Substitutions in a nanobody modelled against an ESX-1 secretion-associated protein

Target, ESX-1 secretion-associated protein from Saccharomonospora: MTGFFTSNDDLGDIASSVDDIESDVRSVRETWNSGTGDGAAAFATVECGAAFSDVRSGVAALLHDRAVKYAGVAESIREGRSAYERVEDAVSEAIDRVVPDQITDLFGGN

Starting nanobody, numbered sequentially along the chain: QVQLVESGGGLVQVGGSLRLSCVVSGSYDSLAYMGWYRQAPGKRREMVADIASFGRTKYAGSVKGRFTISRDNAKKTSYLQMNNVKPEDTGVYYCRLDGWEDYWGQGTQVTVSS

Predicted structure:
């Protein structure tokens, strides 16, 4: 059984999917903020209203933290894709030359 | 307290260019998203551009290719470069800092005249 796939295309697709998740988390945060905007005023006591406001702010902060983490993951995937492309280009150029010592020079001699 | 101060608004002719700036003062969430929104008279506020702390940008379709958002984290500033402006770009432009807490500027007027 033989097969291959283009890991650059797969990395690009994965990074794009993570971007979509980031966008969805930010959208959930917007809906949360909009839907809970003046909810503190619905409580009979100031203490309960303040507690609600703390929860509202805490959930919004957690959703932001998640979105930022997804943004970081997507960027890390893209950085890995760029490094892979540089190696693939160097190998292709070295093959065209058919010179073993120059292949070592292209890869920085390891 | 966090405050956002917009500057650079004003009158600009159709096809012209304008650069908006938003300076953040106070505590600064360096991982926050910075954004620009606008509101024309009688319309809802709409997203114009957004930039993540890692630099990825998003644009409304109506401004893509004409506007560019950027940020300078060392200066705590976001910029909106508006090129080839159109009459429909007229409105109040608000900067946004969307981080642990959500902050908005007071807005700066942009008026595109023929």

All structures and binding outcomes below were predicted by computation, and none was measured.

1. The first variant carried p.Phe54Trp in CDR2, where the nanobody's phenyl ring had packed against target Ala71, Gly72 and Glu75. It underperformed the starting design in silico and could not be placed on the target with confidence. Alanine and glycine offer a shallow helical surface, which the larger indole may have fitted poorly.

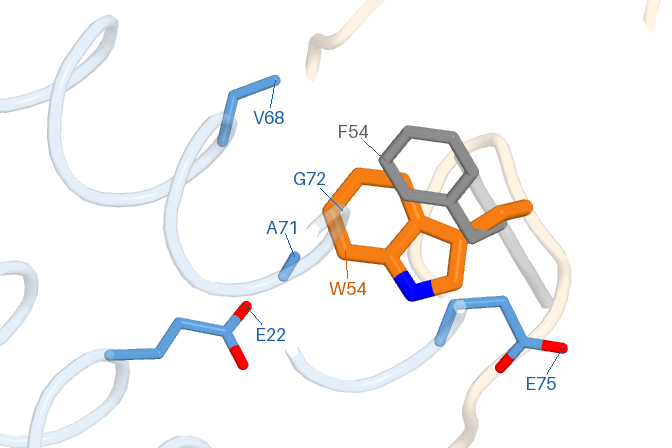
p.Phe54Trp laid onto the earlier pose near target Ala71, Gly72 and Glu75, with the old side chain gray, the new one orange and target residues blue. Only one of the repeated predictions is pictured each time, with dashes for its possible hydrogen bonds; only those that persist from model to model count as bonds in the text.

2. Substitution p.Phe54Gly removed the same ring from target Ala71, Gly72 and Glu75. The variant roughly matched the starting design, which remained the running best. Gly54 made no consistent contact, suggesting that the ring's packing contributed little and that an empty site was easier to accommodate than an oversized residue.

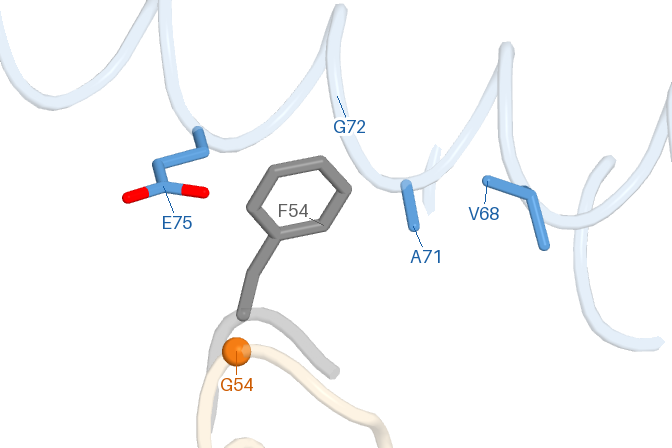
p.Phe54Gly beside target Val68, Ala71, Gly72 and Glu75.

3. Next came p.Tyr33Trp + p.Trp100Phe. In CDR1, Tyr33 had hydrogen-bonded to target Glu22 and the Ala67 backbone while packing against Glu22, Arg26, His64 and Ala67. In CDR3, Trp100 had rested on target Ala61 and Asp65. The pair underperformed in silico and gave no reliable pose. Losing the hydroxyl and adding bulk at the enclosed position 33 was a plausible cause, although this variant alone could not separate the substitutions.

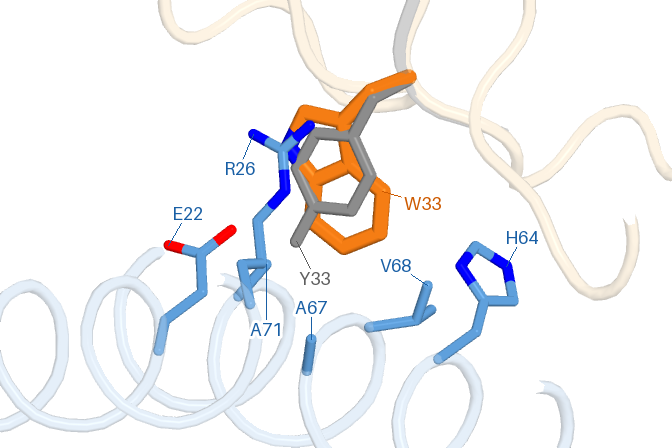
p.Tyr33Trp laid onto the earlier pose among target Glu22, Arg26, His64 and Ala67.

4. Applied alone, p.Trp100Phe shrank the ring that lay against target Ala61 and Asp65. Performance was essentially unchanged, and the substitution was not retained. Phe100 packed against target Ala61 and His64, and its backbone hydrogen-bonded to Arg29. This tolerance pointed to p.Tyr33Trp as the likelier liability in variant 3.

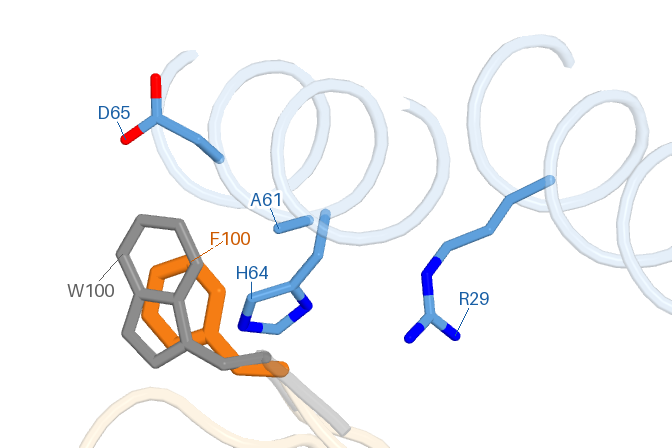
p.Trp100Phe with target Arg29, Ala61, His64 and Asp65.

5. In p.Asp29Thr + p.Asp50Lys, two nanobody carboxylates were replaced. Asp29 in CDR1 had hydrogen-bonded to target His64, and Asp50 in CDR2 had formed a salt bridge with target Arg26. The variant underperformed the running best in silico, and its binding mode was uncertain. A lysine facing Arg26 would turn attraction into repulsion, though the threonine may also have contributed.

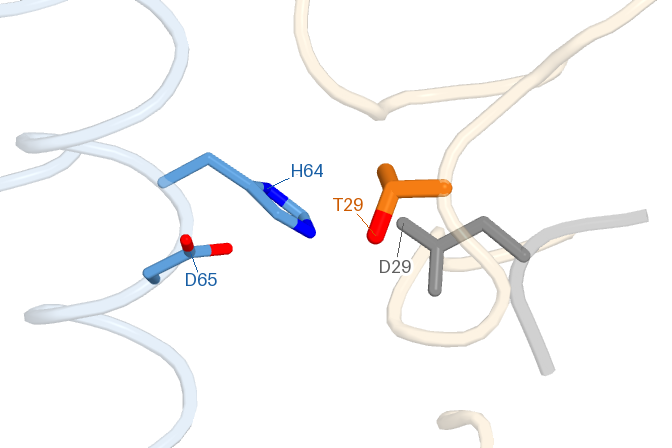
p.Asp29Thr near target His64 and Asp65.

6. The pair p.Asp98Gly + p.Gly99Leu altered adjacent CDR3 residues. Asp98 had formed salt bridges with target Arg26 and Arg29 while lying near the like-charged Glu30, and the Gly99 backbone had hydrogen-bonded to Arg29. In silico the variant underperformed, with no dependable placement on the target. Loss of the carboxylate, crowding by leucine or a change in loop shape could each have been responsible.

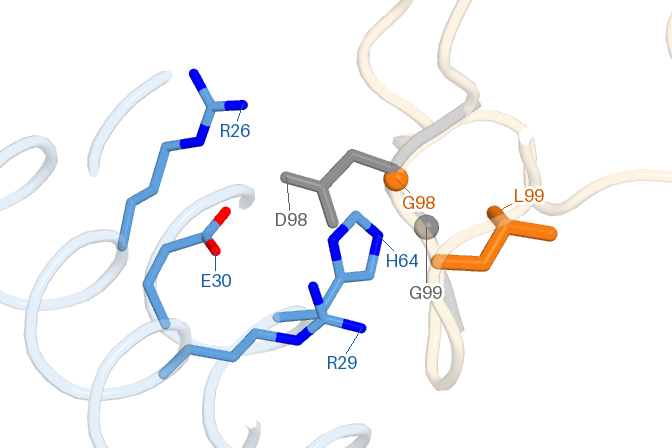
p.Asp98Gly + p.Gly99Leu laid onto the earlier pose near target Arg26, Arg29, Glu30 and His64.

7. With p.Gly99Ala + p.Trp100Gly, a methyl group was added where the nanobody backbone bonded to target Arg29, and the indole on target Ala61 and Asp65 was removed. The result was about level with the running best, which was kept. Ala99 only grazed target His64, the Gly100 backbone hydrogen-bonded to Arg29 and His64, and nanobody Asp29 lost its bond to His64. The new backbone bonds may have offset the losses.

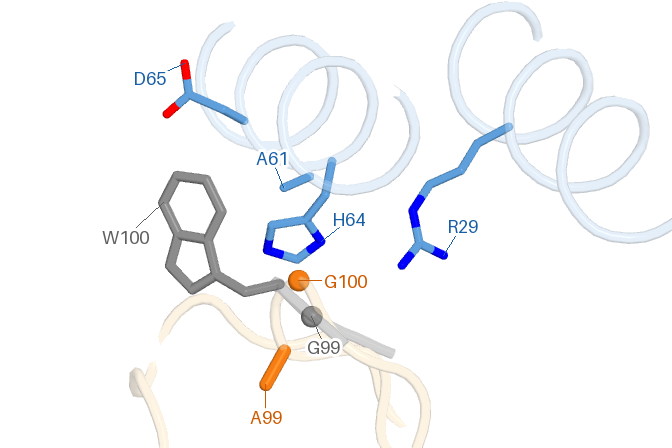
p.Gly99Ala + p.Trp100Gly with target Arg29, Ala61, His64 and Asp65.

8. Substitution p.Arg96Tyr replaced a CDR3 arginine that had formed a salt bridge with target Glu30 while sitting close to the positively charged Arg29. This variant underperformed in silico, and no convincing complex emerged. The neutral ring could not pair ionically with Glu30, a loss that probably outweighed any relief of repulsion from Arg29.

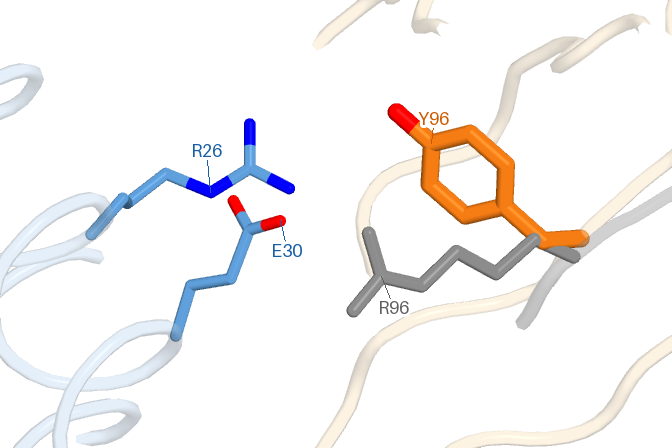
p.Arg96Tyr near target Arg26 and Glu30.

9. Substitution p.Asp98Glu added a methylene to the acidic side chain that bridged target Arg26 and Arg29 near Glu30. The variant outperformed the starting design in silico by a wide margin and became the running best. Glu98 kept the Arg26 salt bridge and stayed near Glu30, while nanobody Asp102 took over the pairing with target Arg29. Nanobody Trp100 gained a hydrogen bond to target Asp65, although nanobody Asp29 also came close to that like charge. The longer reach apparently let CDR3 settle with a separate acidic partner for each arginine.

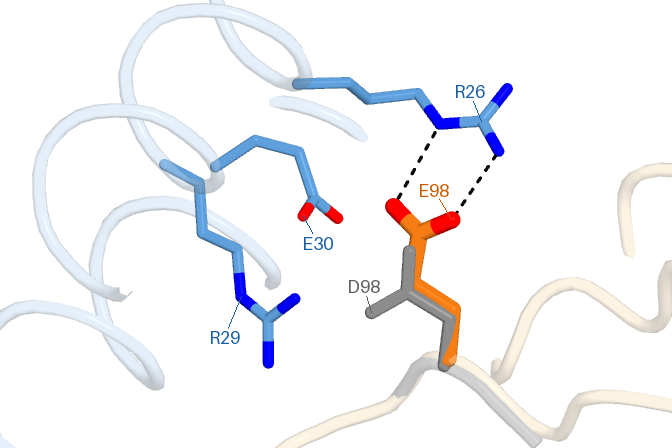
p.Asp98Glu with target Arg26, Arg29 and Glu30.

10. On this background, p.Arg96Val replaced the arginine that paired with target Glu30 beside Arg29. The variant underperformed the running best in silico. Val96 made no lasting contact, and nanobody Trp100 lost its bond to target Asp65. The like-charge approaches of nanobody Asp29 to Asp65 and Glu98 to Glu30 also disappeared, without rescuing the design. Together, the tyrosine and valine results suggested that a positive charge was needed here.

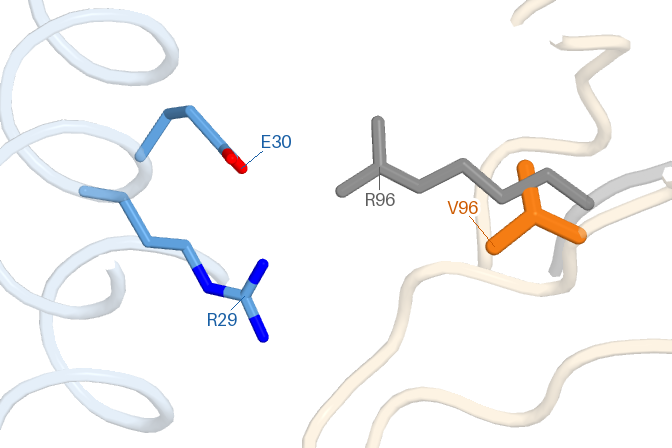
p.Arg96Val near target Arg29 and Glu30.

11. In p.Glu98Trp, an indole replaced the carboxylate that paired with target Arg26 near Glu30. The variant underperformed severely in silico and lacked a credible pose. Although tryptophan can stack against arginine, it removed the salt bridge and placed a bulky group in a highly charged patch, either of which could have disrupted the interface.

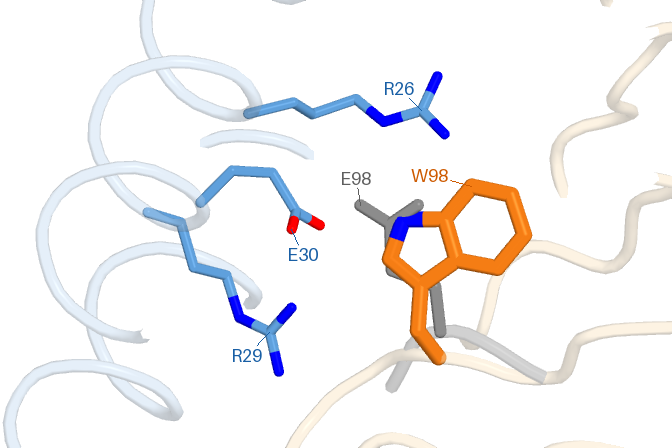
p.Glu98Trp laid onto the earlier pose near target Arg26, Arg29 and Glu30.

12. Substitution p.Arg56Lys changed a CDR2 residue that had packed against target Asp19, formed salt bridges with Asp19 and Glu22, and lain near the like-charged Arg78. It made no appreciable difference and was not carried forward. Lys56 preserved the salt bridges without the packing or the approach to Arg78, and nanobody Asp29 no longer sat near target Asp65. Either long cation seemed to suit this acidic patch.

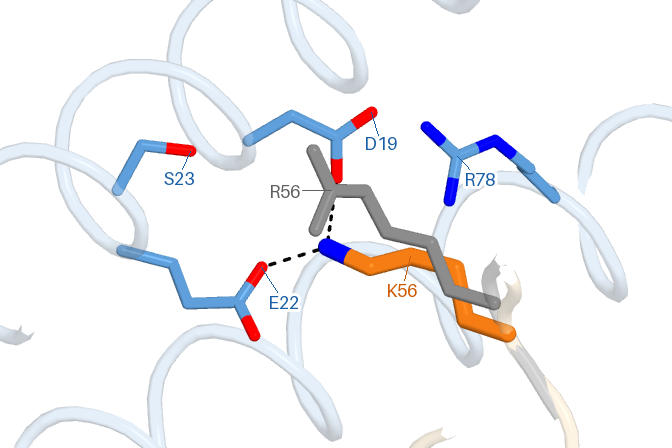
p.Arg56Lys with target Asp19, Glu22, Ser23 and Arg78.

13. Substitution p.Phe54Tyr added a hydroxyl to the ring lying on target Ala71, Gly72 and Glu75. The variant outperformed the running best in silico and replaced it. Tyr54 packed against Ala71 and Glu75 and hydrogen-bonded to target Glu22. Since glycine had been neutral and tryptophan unfavorable, the gain probably came from a polar tip on a ring that still fitted, rather than from greater bulk.

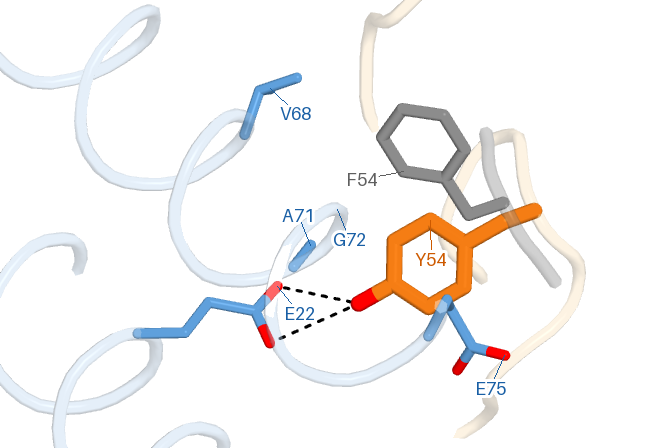
p.Phe54Tyr with target Glu22, Ala71, Gly72 and Glu75.

14. Next, p.Trp100Tyr replaced an indole that now packed against target Ala61 and hydrogen-bonded to Asp65, with its backbone bonded to Arg29. The variant underperformed in silico. Tyr100 kept the backbone bond and packed against Ala61 and His64, but did not bond to Asp65. That loss may explain the contrast with phenylalanine and glycine, which had been tolerated before Trp100 acquired this bond.

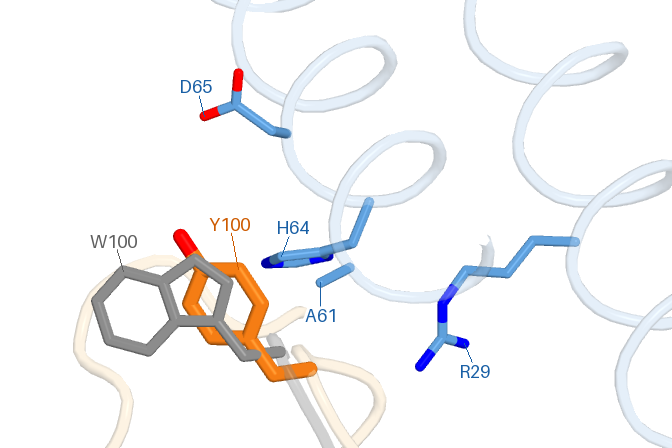
p.Trp100Tyr with target Arg29, Ala61, His64 and Asp65.

15. The combination p.Thr57Ala + p.Trp100Tyr changed a CDR2 threonine with no regular target contact, along with the tryptophan engaging target Arg29, Ala61 and Asp65. It underperformed the running best in silico. Ala57 stayed clear of the target, and Tyr100 packed against Ala61 and His64 without hydrogen bonds. Nanobody Arg56 gained packing against target Arg78, and nanobody Lys58 a salt bridge with Glu22, but these apparently did not compensate.

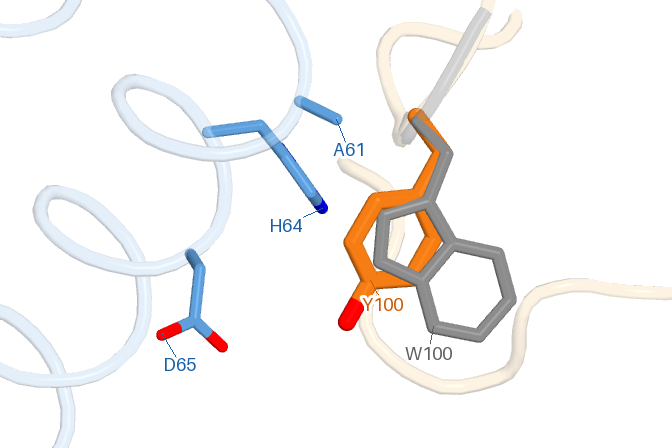
p.Trp100Tyr beside target Ala61, His64 and Asp65.

16. In p.Tyr33Lys + p.Tyr54Phe, both nanobody tyrosines that hydrogen-bonded to target Glu22 were replaced. Tyr33 had also packed against target Glu22, Arg26 and His64, and Tyr54 against Ala71 and Glu75. The variant underperformed by a large margin in silico, with no trustworthy pose. Restoring Phe54 reversed an earlier gain, but that residue had been compatible with a defined complex. Lys33, which removed a ring and put positive charge near Arg26, therefore probably added to the damage.

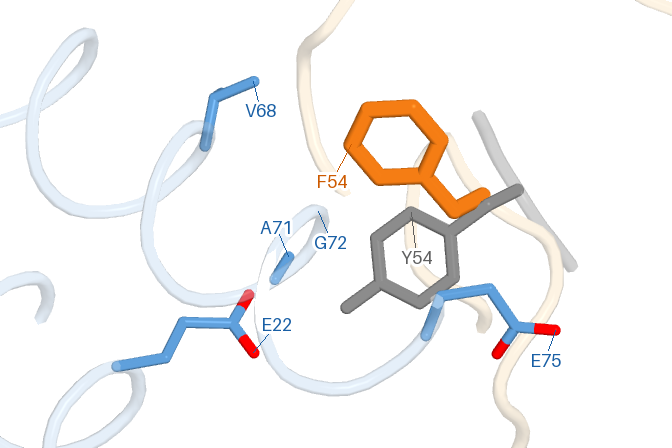
p.Tyr54Phe laid out with target Glu22, Ala71, Gly72 and Glu75.

17. The pair p.Tyr28Phe + p.Trp100Tyr altered a CDR1 tyrosine that had no stable target contact and the tryptophan that met target Arg29, Ala61 and Asp65. This variant also underperformed in silico. Phe28 made no sustained contact, and Tyr100 retained only packing against Ala61. As in variants 14 and 15, the missing Asp65 bond was a likely cause.

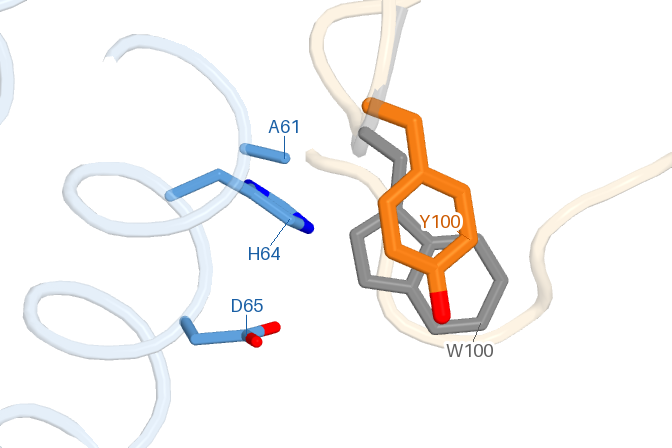
p.Trp100Tyr near target Ala61, His64 and Asp65.

18. Two serines were introduced by p.Ala52Ser + p.Gly99Ser. Ala52 in CDR2 had made no persistent target contact, while the Gly99 backbone had hydrogen-bonded to target Arg29. The variant outperformed the running best in silico and was retained. Ser52 remained off the target, and the Ser99 backbone bonded to both Arg29 and His64. Nanobody Tyr33 gained packing against target Val68, and Trp100 against His64. A slightly reshaped CDR3 could explain the gain, but neither serine was tested alone.

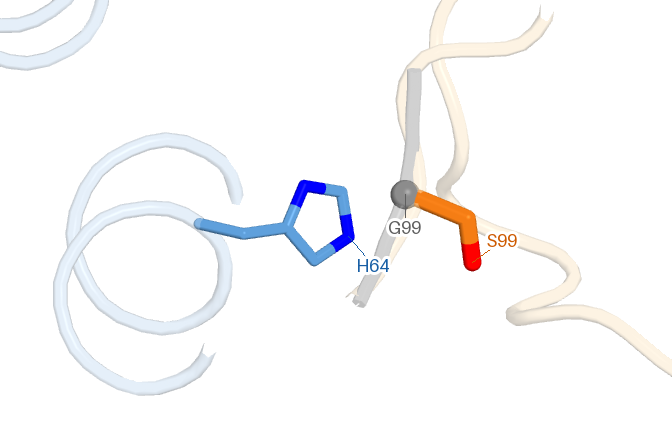
p.Gly99Ser beside target His64.

The best design overall carried p.Ala52Ser + p.Phe54Tyr + p.Asp98Glu + p.Gly99Ser. It far outperformed the starting nanobody in silico, and its interface was predicted with confidence.

Final nanobody: QVQLVESGGGLVQVGGSLRLSCVVSGSYDSLAYMGWYRQAPGKRREMVADISSYGRTKYAGSVKGRFTISRDNAKKTSYLQMNNVKPEDTGVYYCRLESWEDYWGQGTQVTVSS

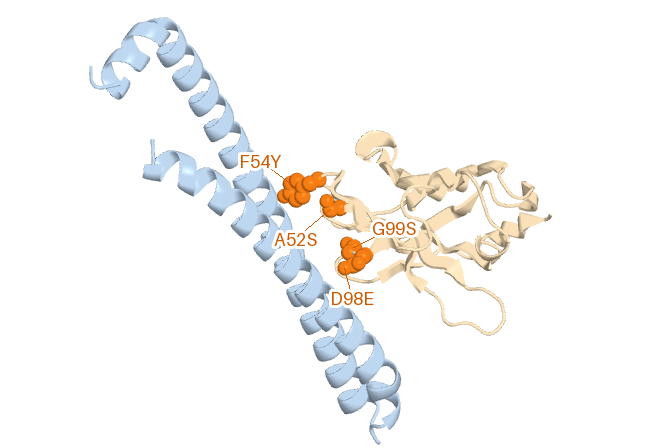
The final complex, with the target pale blue, the nanobody pale orange and side chains that differ from the start shown as orange spheres.

Against this helical surface, the predictions favored complementary charges. Target Arg26 was met by nanobody Asp50 and Glu98, target Arg29 by Asp102, and target Glu30 by Arg96. Glutamate at position 98 gave the largest gain. Target Asp19 and Glu22 were served by a long cation at position 56, either arginine or lysine.

The predictions also favored aromatic residues able to donate hydrogen bonds. Nanobody Tyr33 lay among target Glu22, Arg26, His64 and Val68, and Trp100 covered Ala61 and His64 while bonding to Asp65. Tyrosine was preferred at position 54 over target Ala71, Gly72 and Glu75, although its Glu22 bond was absent from the final model, leaving that explanation tentative. Small residues suited position 99, whose backbone reached target Arg29 and His64.

The predictions disfavored neutral replacements at position 96, tryptophan at 54 or 98, and tyrosine at 100 in the Glu98 background. Replacing Tyr33, reversing the charge at 50, and combining glycine at 98 with leucine at 99 also looked best avoided, though that evidence came only from paired substitutions.